# Fitting a nanobody to the C2 domain of cnrN

How does a binder grip a surface where oily side chains sit among acids? Covering leucine, isoleucine and phenylalanine is usually favorable, but covering a carboxylate strips away its water, a cost that polar partners must repay. That is the problem posed by this site on the tensin-type C2 domain of cnrN, a phosphatidylinositol 3,4,5-trisphosphate 3-phosphatase from Dictyostelium discoideum.

The target sequence: EFVLTFRSIELGPLTKDQANSLSFEIFEHAKEPILNFASSSNSIQIVPINNDNSESNNNNNNNNNNNNNNNNQQQQLYKIIILIQKKVQNDVLIRVYRGDTGKGKGKMKKQIFHLIFNIAFVNLDQCLFGMNEFDHFKSSKKYDPNLQMECRFQNN

The starting binder, a 122-residue nanobody: ELQLVESGGGLVQAGGSLTVSCAASGRPISDFSMAWSRQAPGKERELVAGIRRNGYTSYADTVKGRFTISRDNAKNTLYLQMNSLKPEDTAMYYCAALGLIGDSLGQLKTYWGQGTQVTVSG

The two are predicted to dock like this:
């Protein structure tokens, strides 16, 4: 009964390899997805997250001596943005995969997690999902602990 | 598989309070996003309140501030506390659960209870 326009998905922070390898399927109450975004899709944008530490590491800290300075502080992180223009009704399932299936018998994709919601439950002002809401996320330790998905919707 | 049974409906005077409950069996409600919907005579079913698996809640504008959705995973029960009831709240109230059939590869499904009647007089 409730219909919205699904405008976009954002997912991040991700490493470059992660961002380049993810694909997405979106379902309603059917076996087949209503949308499928392969990792190379023109609909997927990979955008670097602004790193205020783009200057050198020599900002008065003893980086060399303490040695435990993780590459995380200097590693460029990214977010995926998927632009969508699709009416969705009631319930939505998003499956996120690492890898793609190409036509024929290409390499296999592996589901990383899925996310289920009813569009009437979404907050149109802010619809954010954190890692604790991602289902069956067994590889979660390989991802930034602040990983989140933002979905944006529009009234028709 | 998941089954939902509502209870606690009844007749209440305008301005009063009532709690309806939804007992779940077959699967733990912690696996699902849960909701209350209602249907008044001659009207379409409308979503009243929802609670996501992480505990975030949402409410229809018509009930915001008056109704509170909550769940008790240990009792496998969903609740709707309704305060400051109005005659316009008269409806059959339905419990709903949204999840997957079977495991993480299953198809999306909404499970519904049979409903419990709430009637607000005055």
């Amino acid at each position: 009964e409730f219909v919205l326009t699904f405008r976009s998905i954002e997912l991040g922070p991700l490493t470059k390899d992660q961002a380049n390898s993810l694909s997405f399927e979106i379902f309603e109450h059917a076996k087949e997805p209503i949308l499928n975004f392969a990792s190379s899709s023109n609909s997927i944008q990979i955008v670097p997250i602004n790193n205020d530490n783009s200057e050198s590491n020599n900002n008065n800290n003893n980086n060399n001596n303490n040695n435990n300075n993780n590459n995380n502080q200097q590693q460029q992180l990214y977010k995926i943005i998927i632009l969508i223009q699709k009416k969705v009704q009631n319930d939505v399932l998003i499956r996120v995969y690492r890898g793609d299936t190409g036509k024929g018998k290409g390499k296999m994709k592996k589901q990383i997690f899925h996310l289920i919601f009813n569009i009437a439950f979404v907050n149109l002002d802010q619809c954010l999902f954190g890692m604790n809401e991602f289902d069956h996320f067994k590889s979660s330790k390989k991802y930034d602990p602040n990983l989140q998905m933002e979905c944006r919707f529009q009234n028709n | 598989e998941l089954q939902l049974v509502e209870s606690g409906g009844g007749l209440v005077q305008a301005g009063g309070s009532l709690t309806v409950s939804c007992a779940a069996s077959g699967r733990p409600i912690s696996d699902f996003s849960m909701a209350w919907s209602r249907q008044a005579p001659g009207k379409e079913r409308e979503l009243v309140a929802g609670i996501r698996r992480n505990g975030y809640t949402s409410y229809a504008d018509t009930v915001k501030g008056r109704f509170t959705i909550s769940r008790d995973n240990a009792k496998n029960t969903l609740y709707l506390q309704m305060n400051s009831l109005k005659p316009e709240d008269t409806a059959m109230y339905y419990c709903a659960a949204l999840g997957l059939i079977g495991d993480s590869l299953g198809q999306l499904k909404t499970y519904w209870g049979q409903g419990t009647q709430v009637t607000v007089s005055g």

All structures and binding effects here are inferred by computation, not observed in experiments. Numbering runs sequentially along each chain rather than following an antibody scheme. Each variant is made from the best design so far, and its mutations carry forward only if predicted binding improves.

## 1. N54F

After N54F, the binder is predicted to match the starting design in affinity. Asn54, in the binder's CDR2 loop, hydrogen bonds to the target's Glu133. Phenylalanine gives up that bond and lies against the target's Asn132 and Glu133, perhaps an even trade.

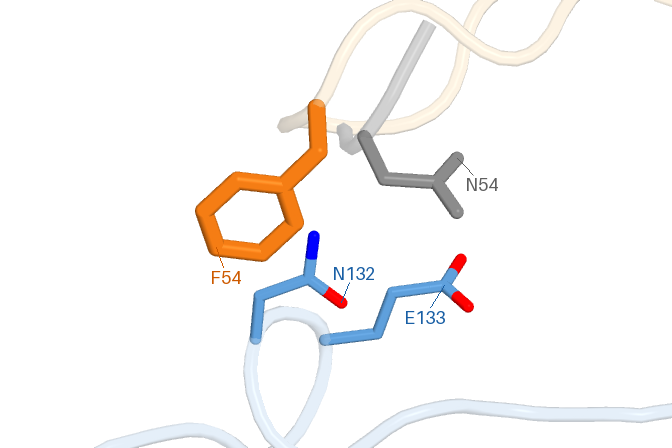
N54F beside Asn132 and Glu133, with the old side chain in gray, the new one in orange and target residues in blue. Each close-up shows one of several predicted models, with close polar atoms joined by dashes; only those that persist from model to model count as bonds in the text.

## 2. N54S, S104D and Q107E

With N54S, S104D and Q107E, predicted affinity is essentially unaltered. Ser54 preserves the hydrogen bond to the target's Glu133. In CDR3, Asp104 gains a bond to the target's His136, while Glu107 loses the one glutamine makes to the backbone of the target's His29. The starting design stays.

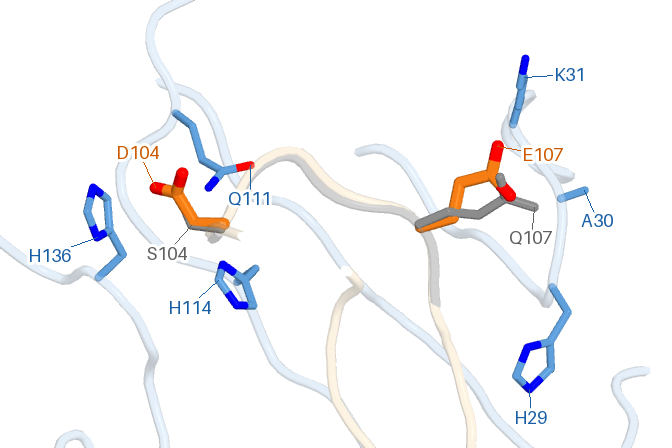
S104D and Q107E, with target residues including His29, Lys31 and His136.

## 3. R53K

R53K computes as slightly positive for binding and is kept. At this CDR2 position, arginine and lysine both rest against the target's Asp135 and form a salt bridge with it, so the contacts do not explain the small gain.

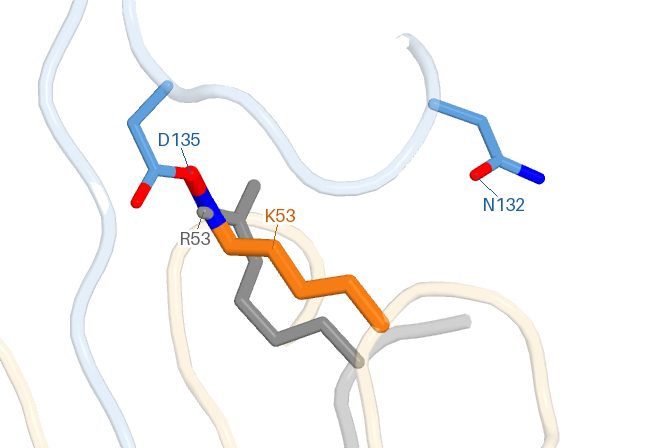
R53K beside the target's Asn132 and Asp135.

## 4. K53N and Y56R

After K53N and Y56R, the binder is expected to gain affinity, and both mutations carry forward. Asn53 replaces the salt bridge to the target's Asp135 with a hydrogen bond. Nearby in CDR2, Tyr56 has no lasting partner, whereas Arg56 pairs with the target's Glu133 and hydrogen bonds to the backbone of its Leu128.

The neighbors adjust too: the binder's Arg52 reaches the backbone of target Ile116, and Asn54 moves its hydrogen bond from target Glu133 to Asn132. Arginine plausibly suits an acid next to exposed backbone, though this variant cannot separate the two mutations.

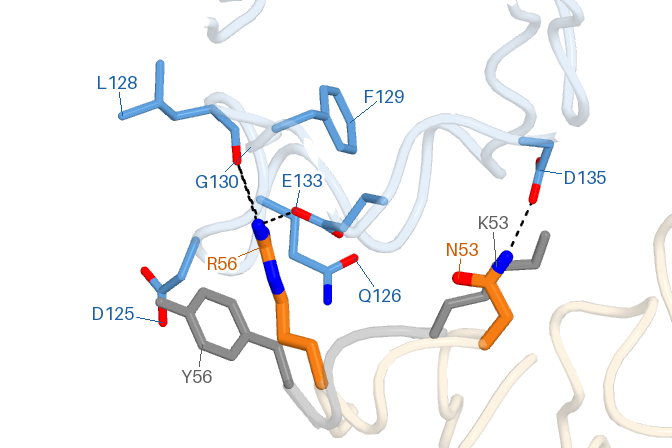
K53N and Y56R, with target residues including Leu128, Glu133 and Asp135.

## 5. R56Y, L105E and T110H

With R56Y, L105E and T110H, predicted affinity is severely compromised. Restoring Tyr56 removes arginine's links to the target's Leu128 and Glu133, and the binder's Arg52 loses its hold on Ile116 and Phe129. In CDR3, Glu105 finds a salt bridge to the target's Lys107, and His110 retains the hydrogen bond to its Asp91. The disrupted CDR2 network is a suspect, but any of the mutations could contribute.

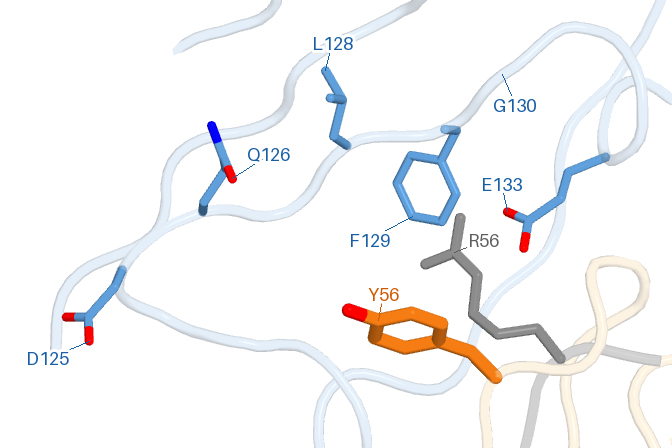
R56Y near the target's Leu128, Phe129 and Glu133.

## 6. R52L

Against the best design so far, R52L computes as negative for binding. Arg52 in CDR2 forms a salt bridge with the target's Glu133, leans on its Phe129 and bonds to its Ile116 backbone. Leucine only grazes Ile116 and Phe129. Despite those hydrophobic neighbors, the position appears to need arginine's reach and charged tip.

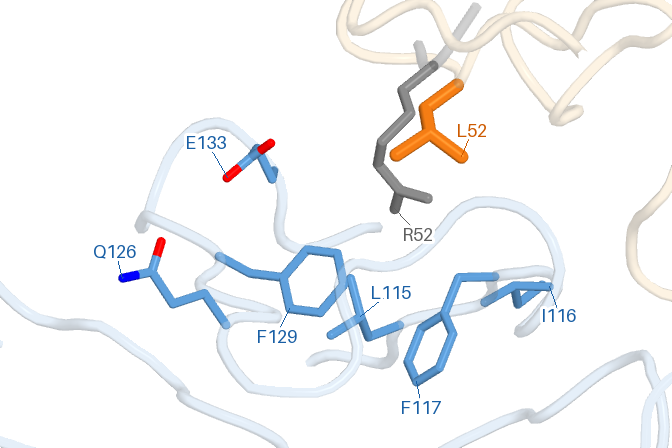
R52L among target residues including Ile116, Phe129 and Glu133.

## 7. S58I, Q107S and L108I

After S58I, Q107S and L108I, the binder is predicted to suffer a large loss in affinity. Beforehand, Ser58 touches the target's Phe121, Gln107 bonds to its His29 backbone, and Leu108 nestles among its His29, Asp91, Val92, Leu93 and Ile116. The variant cannot be placed reliably on the target, leaving no new contacts to explain the loss.

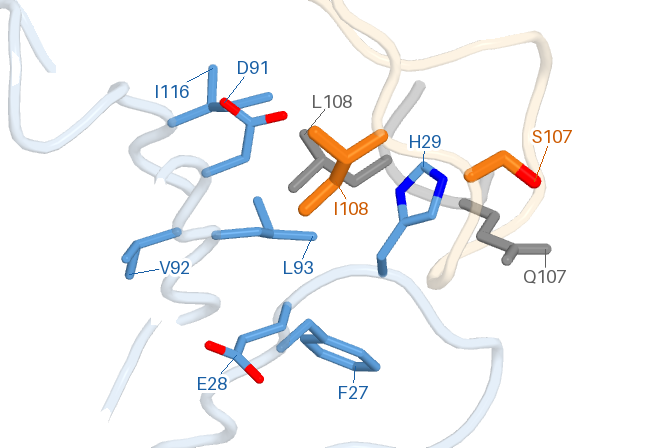
L108I and Q107S, with target residues including His29, Leu93 and Ile116.

## 8. L105S and Q107E

For L105S and Q107E, modelled affinity is about the same. Binder position 105 only brushes the target's Arg95 with either side chain. Glu107 again gives up the bond to the target's His29 backbone but stays against its Lys31, suggesting that this bond is dispensable.

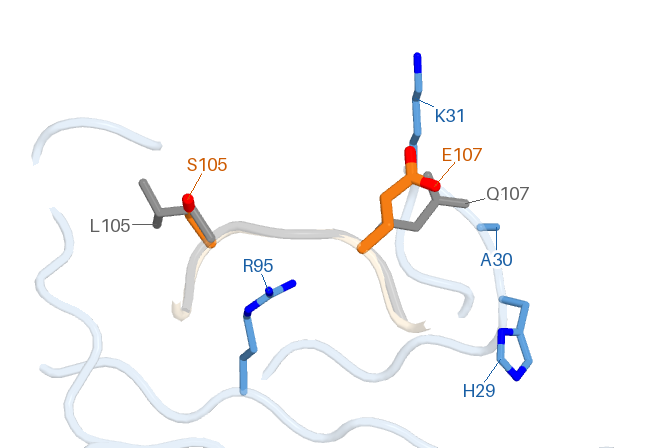
Q107E and L105S with the target's His29, Ala30, Lys31 and Arg95.

## 9. T110Y

T110Y computes as strongly negative for binding. Thr110 in CDR3 hydrogen bonds to the target's Asp91, and with tyrosine there, no trustworthy bound arrangement emerges. The ring may be too bulky, though there are no new contacts to confirm this. Histidine, the other ring tried here, also belongs to a variant with a large predicted loss.

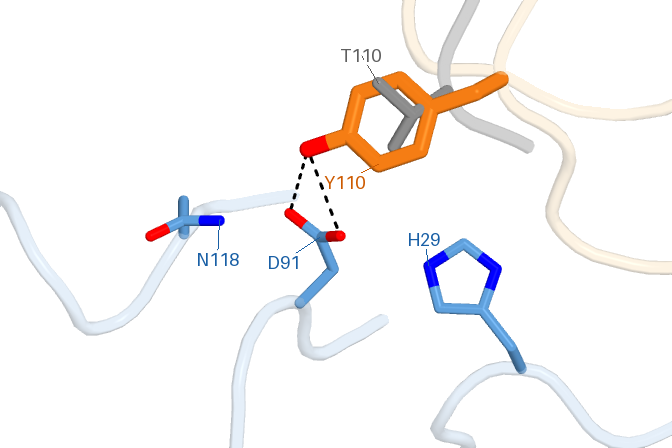
T110Y near the target's His29, Asp91 and Asn118.

## 10. S33I

After S33I, expected affinity is level with the best design so far. Ser33 in CDR1 scarcely reaches the target's Ile116, while isoleucine settles against it. The hydrophobic pairing is chemically sensible but brings no clear benefit alone, so serine stays.

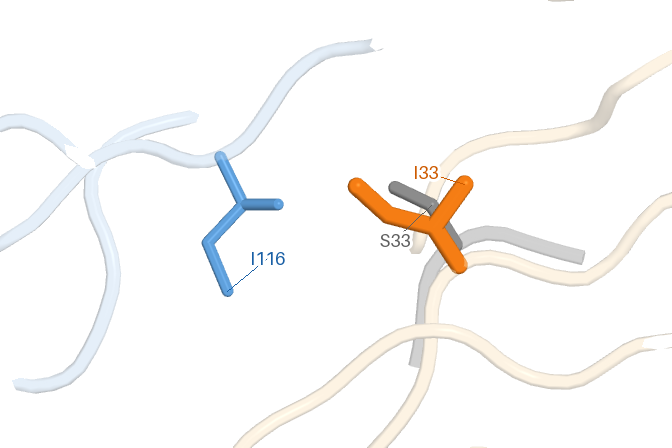
S33I beside the target's Ile116.

## 11. N54S, S58I and L108I

With N54S, S58I and L108I, predicted affinity is weakened. Ser54 bonds to the target's Glu133 instead of Asn132, and Ile58 keeps serine's contact with Phe121. Ile108 occupies leucine's place but no longer reaches the target's Ile116. Branching closer to the backbone may fit this spot less well, although the other mutations could share the blame.

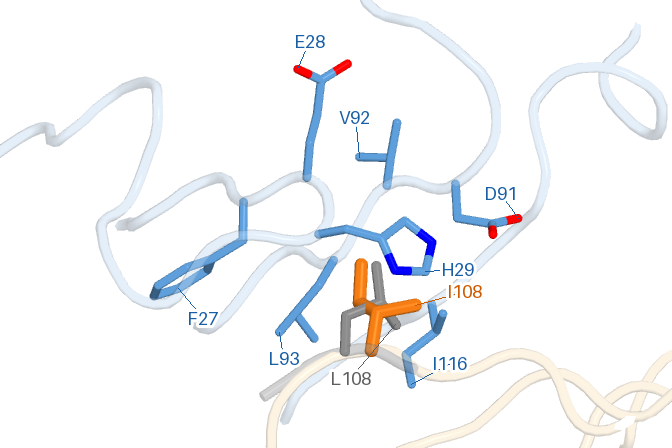
L108I among target residues including His29, Val92, Leu93 and Ile116.

## 12. R56N

The computed effect of R56N on binding is negative. Asparagine still hydrogen bonds to the target's Glu133, but the salt bridge and the bond to its Leu128 backbone disappear. The binder's Arg52 also loses its bond to target Ile116. This single mutation isolates the value of Arg56, whose length and charge seem to support the surrounding network.

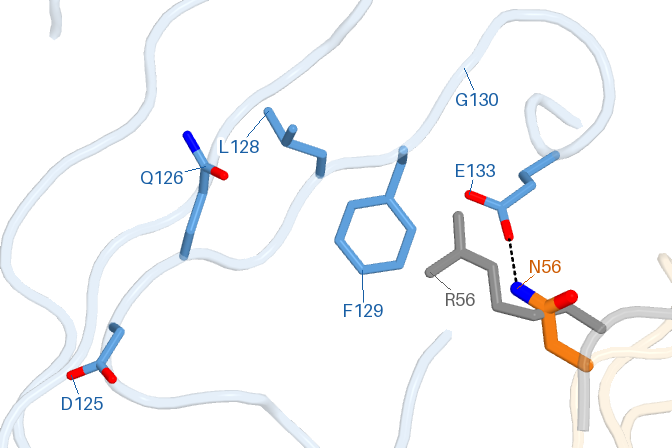
R56N near the target's Leu128, Phe129 and Glu133.

## 13. S33I, S104D and Q107E

After S33I, S104D and Q107E, the binder is predicted to gain slightly in affinity, and all three are kept. Ile33 meets the target's Ile116. Asp104 retains a backbone hydrogen bond to target Arg95 and adds one to Gln111. Glu107 lies along the target's Ala30 and Lys31 without the bond to His29. Each mutation has already appeared in a neutral variant, so the gain may depend on their combination.

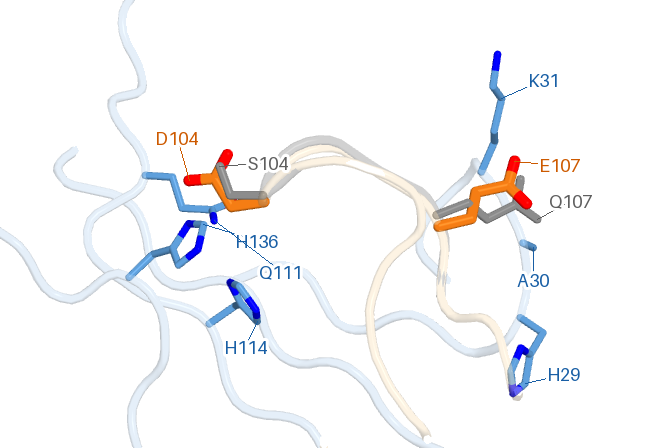
S104D and Q107E, with target residues including Ala30, Lys31, Gln111 and His136.

## 14. N54S and L108I

With N54S and L108I, modelled affinity is effectively unchanged, and neither is kept. Ser54 switches its hydrogen bond from the target's Asn132 to Glu133. Ile108 still touches target His29 and Leu93 but loses Asp91, Val92, Ile116 and the backbone bond to His29. That thinner contact may cost little, or serine may offset it.

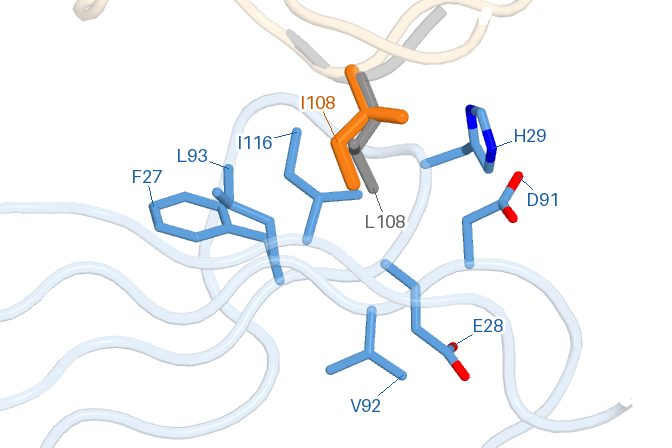
L108I with target residues including His29, Asp91, Leu93 and Ile116.

## 15. N53H, R56L and L105D

Together, N53H, R56L and L105D compute as negative for binding. His53 maintains the hydrogen bond to the target's Asp135, but Asp105 loses a backbone bond to its Arg95. Leu56 cannot reproduce arginine's polar links to target Leu128 and Glu133. The result agrees with the other replacements of Arg56 without isolating that cause.

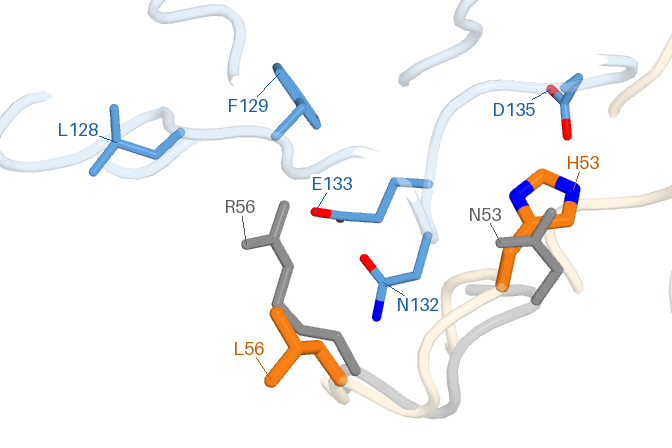
N53H and R56L near the target's Leu128, Glu133 and Asp135.

## 16. G50F

After G50F, the binder is expected to lose affinity. Gly50 in CDR2 hardly contacts the target's Phe121, and phenylalanine closes the gap. However, the binder's Arg52 comes away from target Phe129, and Asn54 from target Glu133. The added ring may win its contact at the price of unsettling the loop.

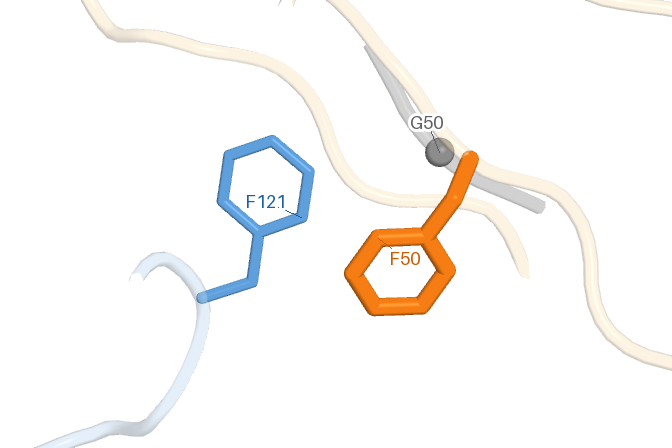
G50F beside the target's Phe121.

## 17. D104I and E107I

For D104I and E107I, predicted affinity is about unaltered, so the acids stay. Ile104 keeps the backbone bond to the target's Arg95 and touches its Gln111 and His136. Ile107 rests on target Ala30 and Lys31, as glutamate does. Negative charge therefore seems unnecessary at these CDR3 positions.

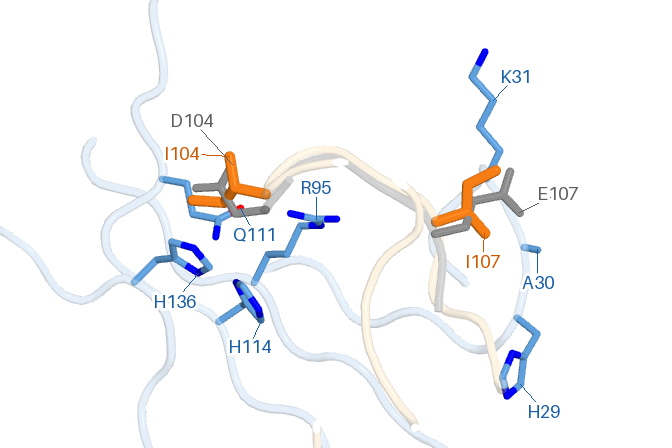
D104I and E107I, with target residues including Lys31, Arg95, Gln111 and His136.

## 18. N54S

On its own, N54S computes as slightly positive for binding and is kept. Serine leaves the target's Asn132 and hydrogen bonds to Glu133, while the binder's Asn53 loses its bond to Asp135. These contacts do not clearly explain the gain. Variant 14 differs only by also carrying L108I, which suggests a small advantage for leucine there.

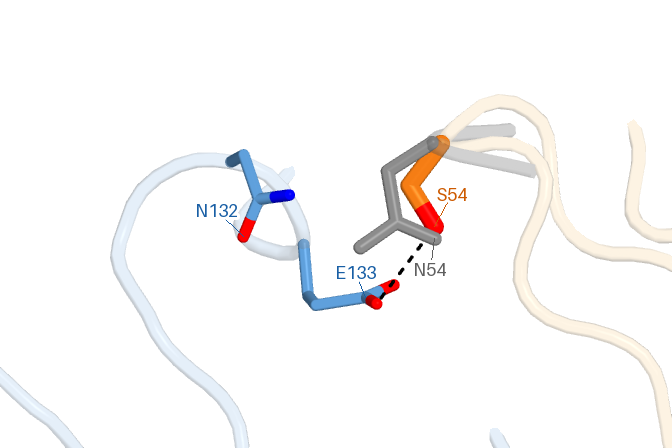
N54S beside the target's Asn132 and Glu133.

## The resulting design

Variant 18 is the best overall, with a confidently modelled interface and far better predicted binding than the start. It carries S33I, R53N, N54S, Y56R, S104D and Q107E.

Its sequence: ELQLVESGGGLVQAGGSLTVSCAASGRPISDFIMAWSRQAPGKERELVAGIRNSGRTSYADTVKGRFTISRDNAKNTLYLQMNSLKPEDTAMYYCAALGLIGDDLGELKTYWGQGTQVTVSG

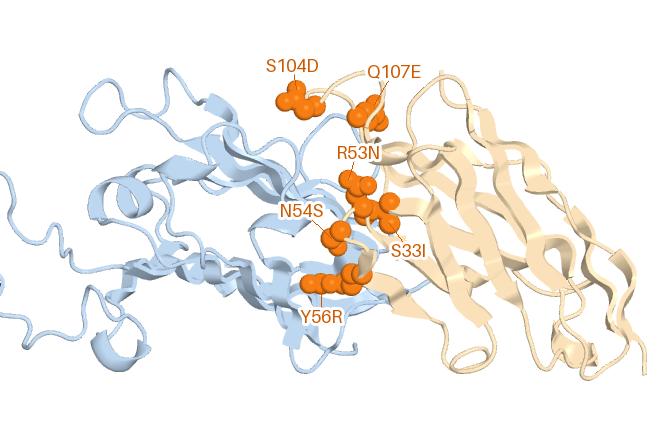
The whole final complex, with the target in pale blue, the binder in pale orange and side chains that differ from the start as orange spheres.

## What this target wants from a binder

The predictions favor arginines at binder positions 52 and 56, where they pair with the target's Glu133, lie against its Phe129 and hydrogen bond to its backbone. Beside them, serine is mildly preferred at position 54.

The hydrophobic part of the site, around the target's Leu93 and Ile116, is covered by the binder's Ile33, Leu98, Leu100 and Leu108, while Leu47 and Ser58 meet the target's Phe121. Leucine appears preferable to isoleucine at 108, and the leucines at 47, 98 and 100 are untested. Binder positions 104 and 106 hold the target's Arg95 through their backbones, and both 104 and 107 tolerate polar, acidic or hydrophobic side chains.

The predictions discourage replacing either arginine with a neutral residue, or putting a large aromatic ring at binder position 50 or 110, where the compact glycine and threonine fare better.